# Mutating a minibinder against a beta/gamma crystallin

The target is a beta/gamma crystallin from Burkholderiales.

Target sequence: MYIHRALLCAALLASSSYAADTYVSKDEFDRIIATPFKVTNIKSGLVVEIHLKADGYATASQGYNDVGPWRRQGDNGYCVRWNKRRLEDRCVSFVKQDGKYAVTEPNGEVAWWLESAQ

Starting binder: DDDKLEISLKFQDGDVKIKVDVILYAKDGTYDVKVKVEKDGKELKVDMKLDKKEKVVSMKVDPSSPKMTLEKYKDLIKAYVKLTLNVMDNPV

Co-folded model of the target and the binder:
Amino acid sequence: MYIHRALLCAALLASSSYAADTYVSKDEFDRIIATPFKVTNIKSGLVVEIHLKADGYATASQGYNDVGPWRRQGDNGYCVRWNKRRLEDRCVSFVKQDGKYAVTEPNGEVAWWLESAQ
Amino acid sequence: DDDKLEISLKFQDGDVKIKVDVILYAKDGTYDVKVKVEKDGKELKVDMKLDKKEKVVSMKVDPSSPKMTLEKYKDLIKAYVKLTLNVMDNPV
Repeated sequence: MYIHRALLCAALLASSSYAADTYVSKDEFDRIIATPFKVTNIKSGLVVEIHLKADGYATASQGYNDVGPWRRQGDNGYCVRWNKRRLEDRCVSFVKQDGKYAVTEPNGEVAWWLESAQ
Repeated sequence: DDDKLEISLKFQDGDVKIKVDVILYAKDGTYDVKVKVEKDGKELKVDMKLDKKEKVVSMKVDPSSPKMTLEKYKDLIKAYVKLTLNVMDNPV
């Protein structure tokens, strides 16, 4: 994926038609995590398959392999302590951005596109 | 393998191909990194070691590399290594 430096005709456009990012609903979150889902790193194109299993463990596969305990974080996110990474919990939330599902950090940065299971 | 995390990413930057292979050793948090830069049938291979703070502690050009100089490509190499580490640091 290429990142373009766009430009700027921003001065005249009213931003009233621009949709803001919104967190997914609990029902959307539950539907997405009910089966394995794929995420694609925006900068690198790496695809990883994530499965948040009912036994309390999450797995990552395809792009890299890891496993760790997971838990819900609110209505639209989760935390995992990935076994091979640093020891701290990795917490993310699902959002909609410009009609696409994405995964966001607690600080609001979006690094992964999320493929909907729909 | 539970003791290490491996990732391999390939990038295309114009007519330059870059491959970054990273091994993170979970036991002490250090990294072995291999980078291959390829342009016009020529390649540069660089072996790097990073410490647990992701700081480069050694960088060596593989003697088998043809005549592509590290100085010309070092900033490119560092950028794609940083991007690869960012993928590893920000799993979902």

All structures and binding outcomes here are computational predictions, and none has been measured.

## Trial 1

Q: Are the binder mutations Asp2→Thr, Ala26→Trp and Pro91→Trp together predicted to help or hurt?

A: They hurt. All three sit in loops, and two add very bulky rings. Neither this variant nor the starting design docks convincingly, so contacts cannot explain the drop. The starting design remains the current lead.

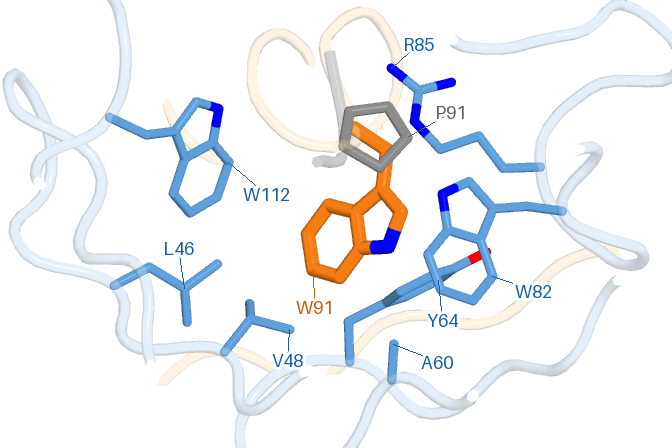
Pro91→Trp with target Tyr64, Trp82 and Trp112; close-ups show the old side chain in gray, the new in orange and target residues in blue. The close-ups each come from a single predicted structure, whose polar contacts are dashed; the text counts only contacts that most of the models share.

## Trial 2

Q: Does Asn90→Ala make a better or a worse predicted binder?

A: A worse one, and it is dropped. A polar amide in the binder's C-terminal loop shrinks to a methyl group, but without a reliable pose the cause is unclear.

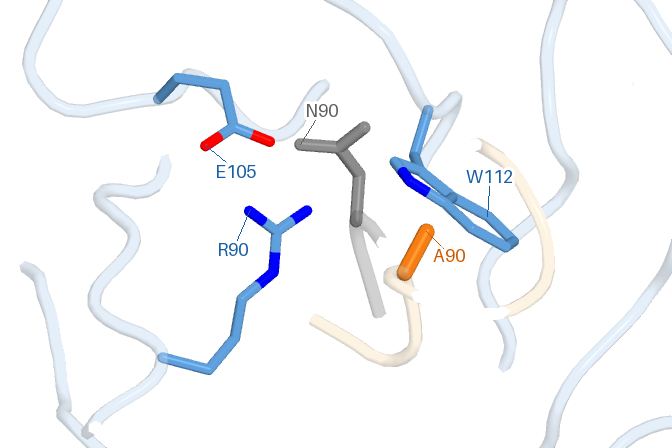
Asn90→Ala with target Arg90, Glu105 and Trp112.

## Trial 3

Q: In the model, do Glu6→Ile and Val92→Trp tighten or loosen the complex?

A: They loosen it, so neither is kept. The binder's first strand loses a charge and its last residue gains a large aromatic ring, yet its placement stays uncertain.

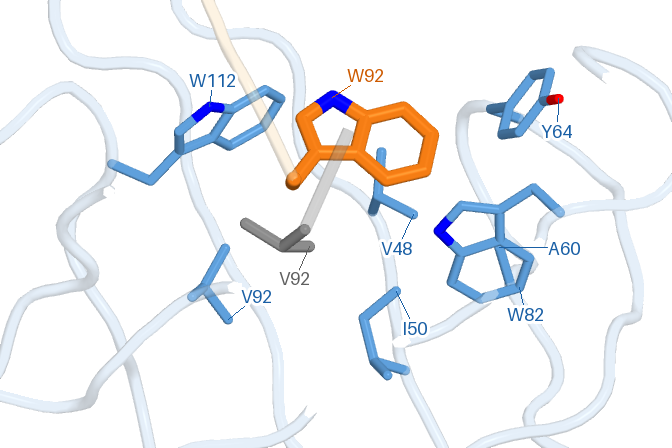
Binder Val92→Trp with target Ile50, Tyr64, Trp82 and Trp112.

## Trial 4

Q: Does Asp89→Trp help or hurt predicted binding?

A: It hurts, and Asp89 stays. An acid at the end of the binder's helix becomes a bulky aromatic, with no dependable contacts to interpret.

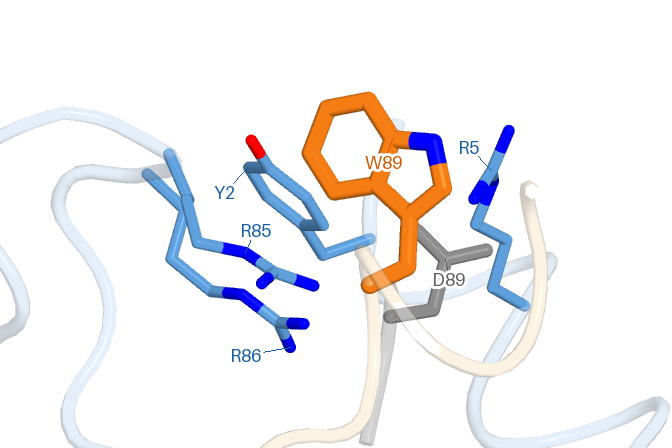
Asp89→Trp with target Tyr2, Arg5, Arg85 and Arg86.

## Trial 5

Q: Is the binder expected to be better or worse with Asp89→Pro?

A: Worse, so the current lead stands. Docking remains unresolved. Both replacements at this helix position remove a negative charge, which hints that the acid is useful.

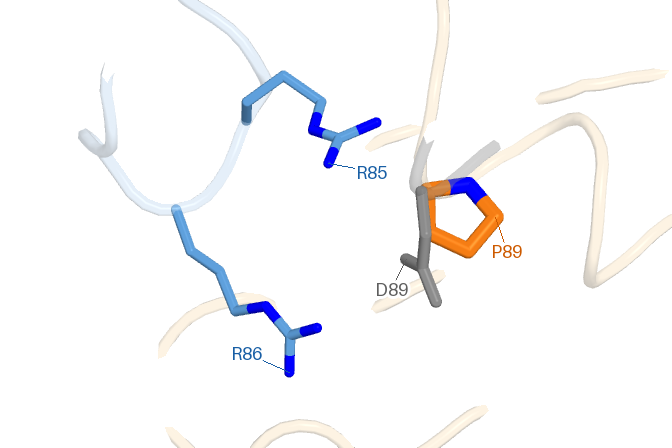
Asp89→Pro with target Arg85 and Arg86.

## Trial 6

Q: Do Leu9→Ile, Met88→Tyr and Pro91→Ile tighten or loosen the modelled complex?

A: Neither; it stays comparable. These swaps in the binder's first strand, helix and terminal loop keep a largely hydrophobic character and yield no trustworthy pose. None is adopted here.

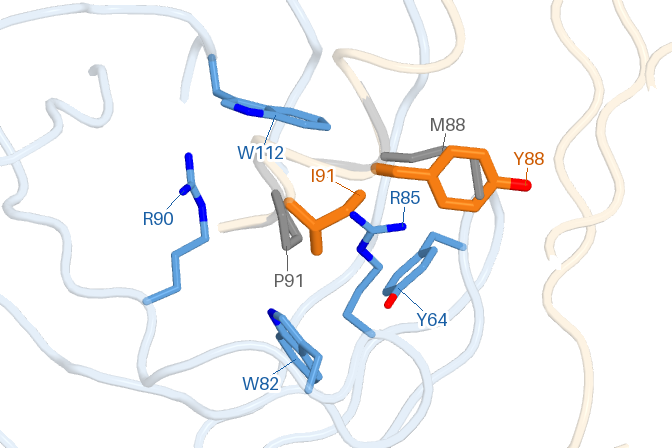
Pro91→Ile and Met88→Tyr with target Tyr64, Trp82, Arg85 and Arg90.

## Trial 7

Q: Is Ala26→Ser predicted to help or hurt?

A: It helps greatly, and this becomes the current lead. The binder now has a well-defined pose, in which its loop residue Ser26 hydrogen-bonds to the backbone of target Lys84 and rests against target Lys84 and Arg86.

Serine differs from alanine by just a hydroxyl group. Since this is the only mutation, that group's hydrogen bond plausibly anchors the binder to this basic target loop.

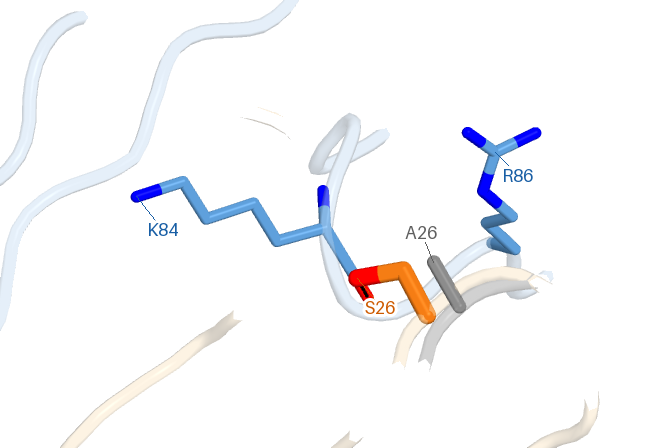
Ala26→Ser with target Lys84 and Arg86.

## Trial 8

Q: Do Gln12→Ala and Pro91→Asp give a better or a worse binder in the model?

A: A far worse one, and both are discarded. Binder Gln12, in the first strand, has no consistent target contact. Pro91 leans on target Trp82 and Arg90, and its backbone hydrogen-bonds to that arginine. With the mutations, the defined pose is lost. A charged aspartate may suit the aromatic neighbour poorly, though neither change is tested alone.

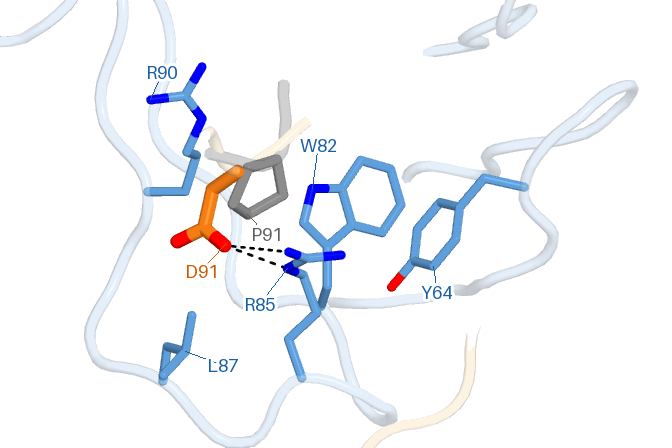
Pro91→Asp with target Tyr64, Trp82, Arg85 and Arg90.

## Trial 9

Q: Is the computed complex tighter or looser with Glu6→Gln, Leu9→Ile and Met88→Tyr?

A: Much tighter, and all three join the current lead. The contacts do little to explain it. Before and after, binder position 6 grazes target Gly63 and Tyr64, position 9 sits against target Leu46, and the backbone at 88 hydrogen-bonds to target Arg85. Binder Pro91 even loses its contact with target Trp82.

Ile9 and Tyr88 also appear in the neutral trial 6, but the background and third mutation differ, so Gln6 cannot be singled out.

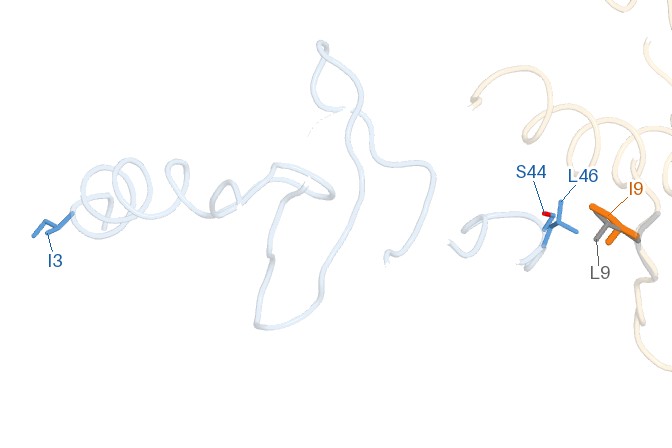
Leu9→Ile with target Ile3, Ser44 and Leu46.

## Trial 10

Q: Does Asp2→Tyr help or hurt in the prediction?

A: It hurts badly and is rejected. Asp2, in the binder's N-terminal loop, only brushes target Asn83 and Lys84, yet with tyrosine the binder no longer docks reliably. A negative charge may matter near this basic loop, since electrostatic attraction does not require close contact.

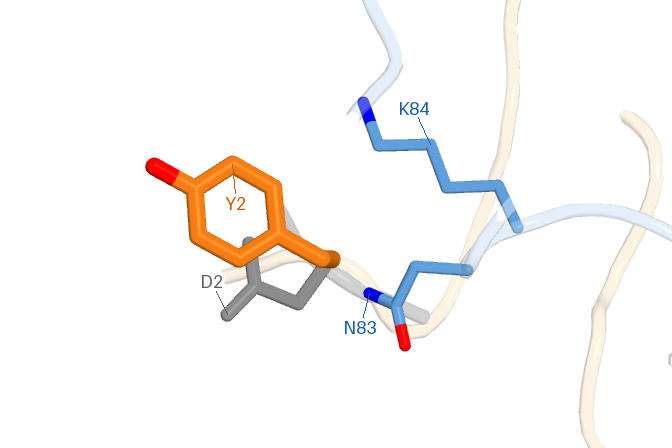
Asp2→Tyr, overlaid on the earlier design's pose, with target Asn83 and Lys84.

## Trial 11

Q: Should we expect a better or a worse binder from Asn86→Gln and Val92→Pro?

A: A worse one is predicted, so the current lead holds. In the binder's helix, Asn86 hydrogen-bonds to target Asn41 and touches target Lys43; the longer glutamine bonds to that lysine instead.

Binder Val92 nestles against target Val39, Ile50 and Trp112, with a backbone hydrogen bond to target Tyr78. Proline trades Val39 for target Tyr64 and moves the bond to target Trp82, which binder Pro91 also touches again. Either rearrangement could carry the cost.

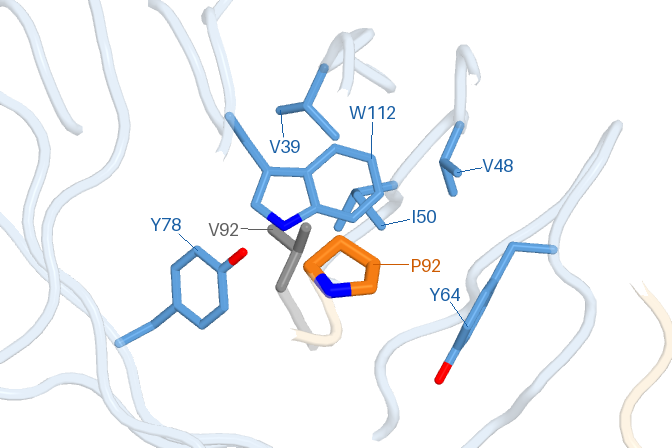
Binder Val92→Pro with target Val39, Ile50, Tyr64, Tyr78 and Trp112.

## Trial 12

Q: In the model, do Asn86→Asp and Pro91→Leu tighten or loosen the complex?

A: They tighten it, and both are carried forward. Binder Asp86 gives up the hydrogen bond to target Asn41 for a salt bridge with target Lys43. Where Pro91 touches target Arg85 and Arg90, Leu91 lies against target Tyr64, Trp82 and Arg85, with a backbone hydrogen bond to Arg90.

Target Arg85 also gains a hydrogen bond from binder Tyr31 and a salt bridge from binder Asp89, while binder Val87 leaves target Asn41. Charge pairing and hydrophobic packing may both contribute, but their shares cannot be separated.

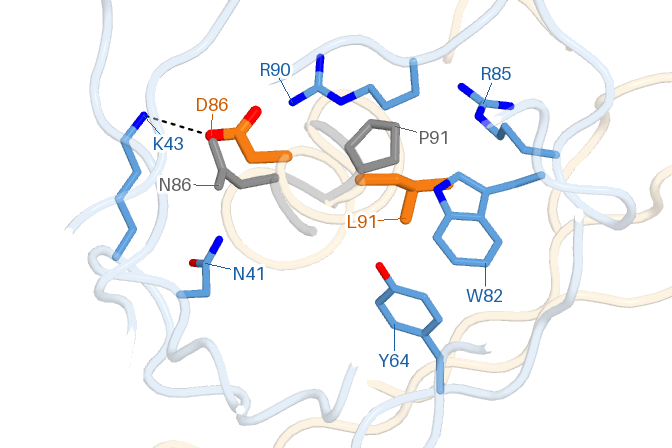
Pro91→Leu and Asn86→Asp with target Lys43, Tyr64, Trp82 and Arg85.

## Trial 13

Q: Does Ile9→Lys help or hurt computed binding?

A: It hurts severely, and Ile9 stays. This binder strand residue makes a hydrophobic contact with target Leu46; with lysine, no credible pose remains. The likely problem is the cost of placing a charge against a nonpolar side chain.

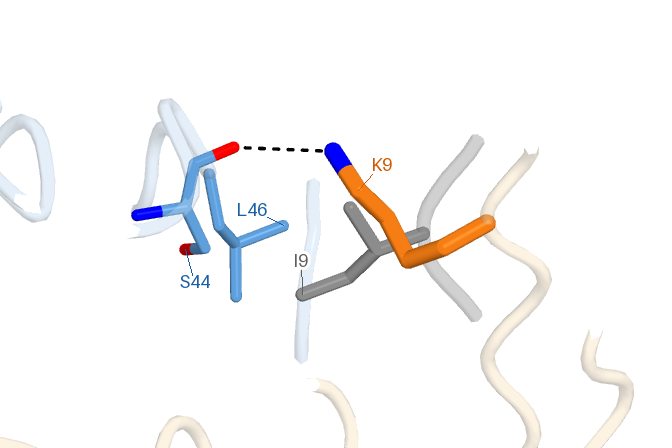
Ile9→Lys with target Ser44 and Leu46.

## Trial 14

Q: Do Ile9→Leu, Ser26→Ala and Val92→Pro make the predicted binder better or worse?

A: Far worse, and none is kept. Binder Leu9 still meets target Leu46, but Ala26 loses the hydrogen bond to target Lys84 and only skims target Arg86. Binder Pro92 exchanges target Ile50 for the target's own Val92 and adds a backbone bond to target Trp82.

The pose shifts too. Binder Tyr88 and Asn90 gain contacts, while Leu24 and Val87 lose some and the Asp86 salt bridge breaks. Trial 7 makes the missing serine a strong suspect, though the other mutations may contribute.

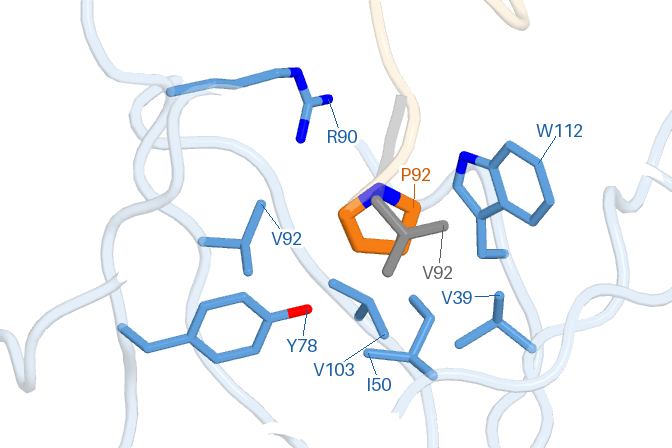
Binder Val92→Pro with target Val39, Ile50, Tyr78, Val92 and Trp112.

## Trial 15

Q: Does Val92→Leu tighten or loosen the predicted complex?

A: It loosens it, so the binder keeps valine. Leucine retains valine's partners, reaches target Val103 and adds a backbone hydrogen bond to target Tyr64. However, binder Tyr31 loses its bond to target Arg85, and binder Leu91 comes off target Trp82. The larger side chain seems to gain local contacts at the expense of the fit elsewhere.

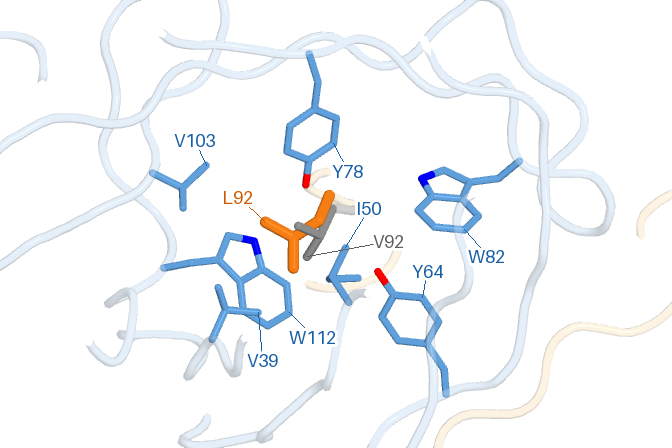
Binder Val92→Leu with target Val39, Ile50, Val103 and Trp112.

## Trial 16

Q: Are Ile7→His, Tyr88→Gln and Leu91→Val expected to help or hurt?

A: They hurt the prediction sharply and are set aside. In the current lead, binder Ile7, in the first strand, and Leu91 both press on target Tyr64, while Tyr88 bonds to target Arg85 through its backbone. The variant has no settled pose. A more polar histidine and a shorter valine may undo the packing around Tyr64, but no single mutation can be blamed.

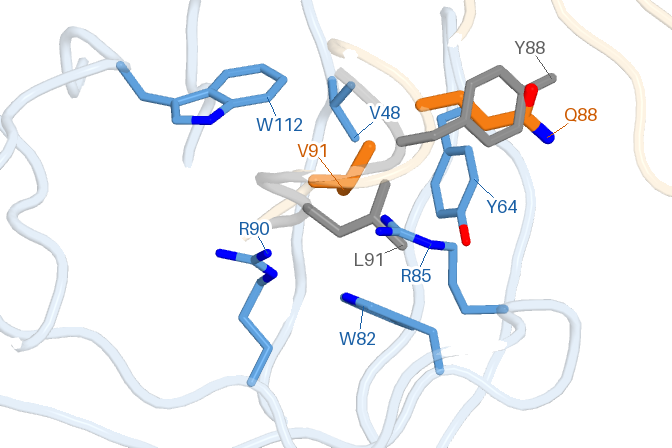
Leu91→Val and Tyr88→Gln with target Tyr64, Trp82, Arg85 and Arg90.

## The resulting design

The best design comes from trial 12 and is predicted to bind far better than the start. It carries Glu6→Gln, Leu9→Ile, Ala26→Ser, Asn86→Asp, Met88→Tyr and Pro91→Leu.

Final binder: DDDKLQISIKFQDGDVKIKVDVILYSKDGTYDVKVKVEKDGKELKVDMKLDKKEKVVSMKVDPSSPKMTLEKYKDLIKAYVKLTLDVYDNLV

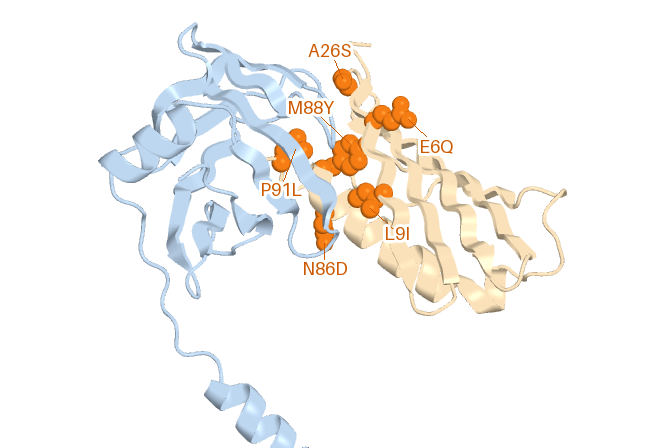
The whole final complex, with the target pale blue, the binder pale orange and side chains that differ from the start as orange spheres.

## What this target wants from a binder

The predictions favor polar and acidic partners for the target's basic loops. The clearest case is binder Ser26, whose hydroxyl reaches the backbone of target Lys84. Binder Asp3, Asp86 and Asp89 pair with target Arg86, Lys43 and Arg85 respectively, and binder Tyr31 also hydrogen-bonds to Arg85.

They also favor aliphatic side chains on the target's nonpolar surface. Binder Ile9 and Val87 cover target Leu46, while binder Leu5, Ile7, Val87 and Leu91 gather around target Tyr64, with Leu91 reaching target Trp82. At the binder's tip, valine suits target Val39, Ile50 and Trp112 better than leucine does.

On the binder, the predictions argue against lysine at 9, tyrosine at 2 and extra bulk at 92. The evidence is less direct against proline at 92 or aspartate at 91, tried only in combinations, and against replacing Asp89 or Asn90, tried only before the binder has a defined pose.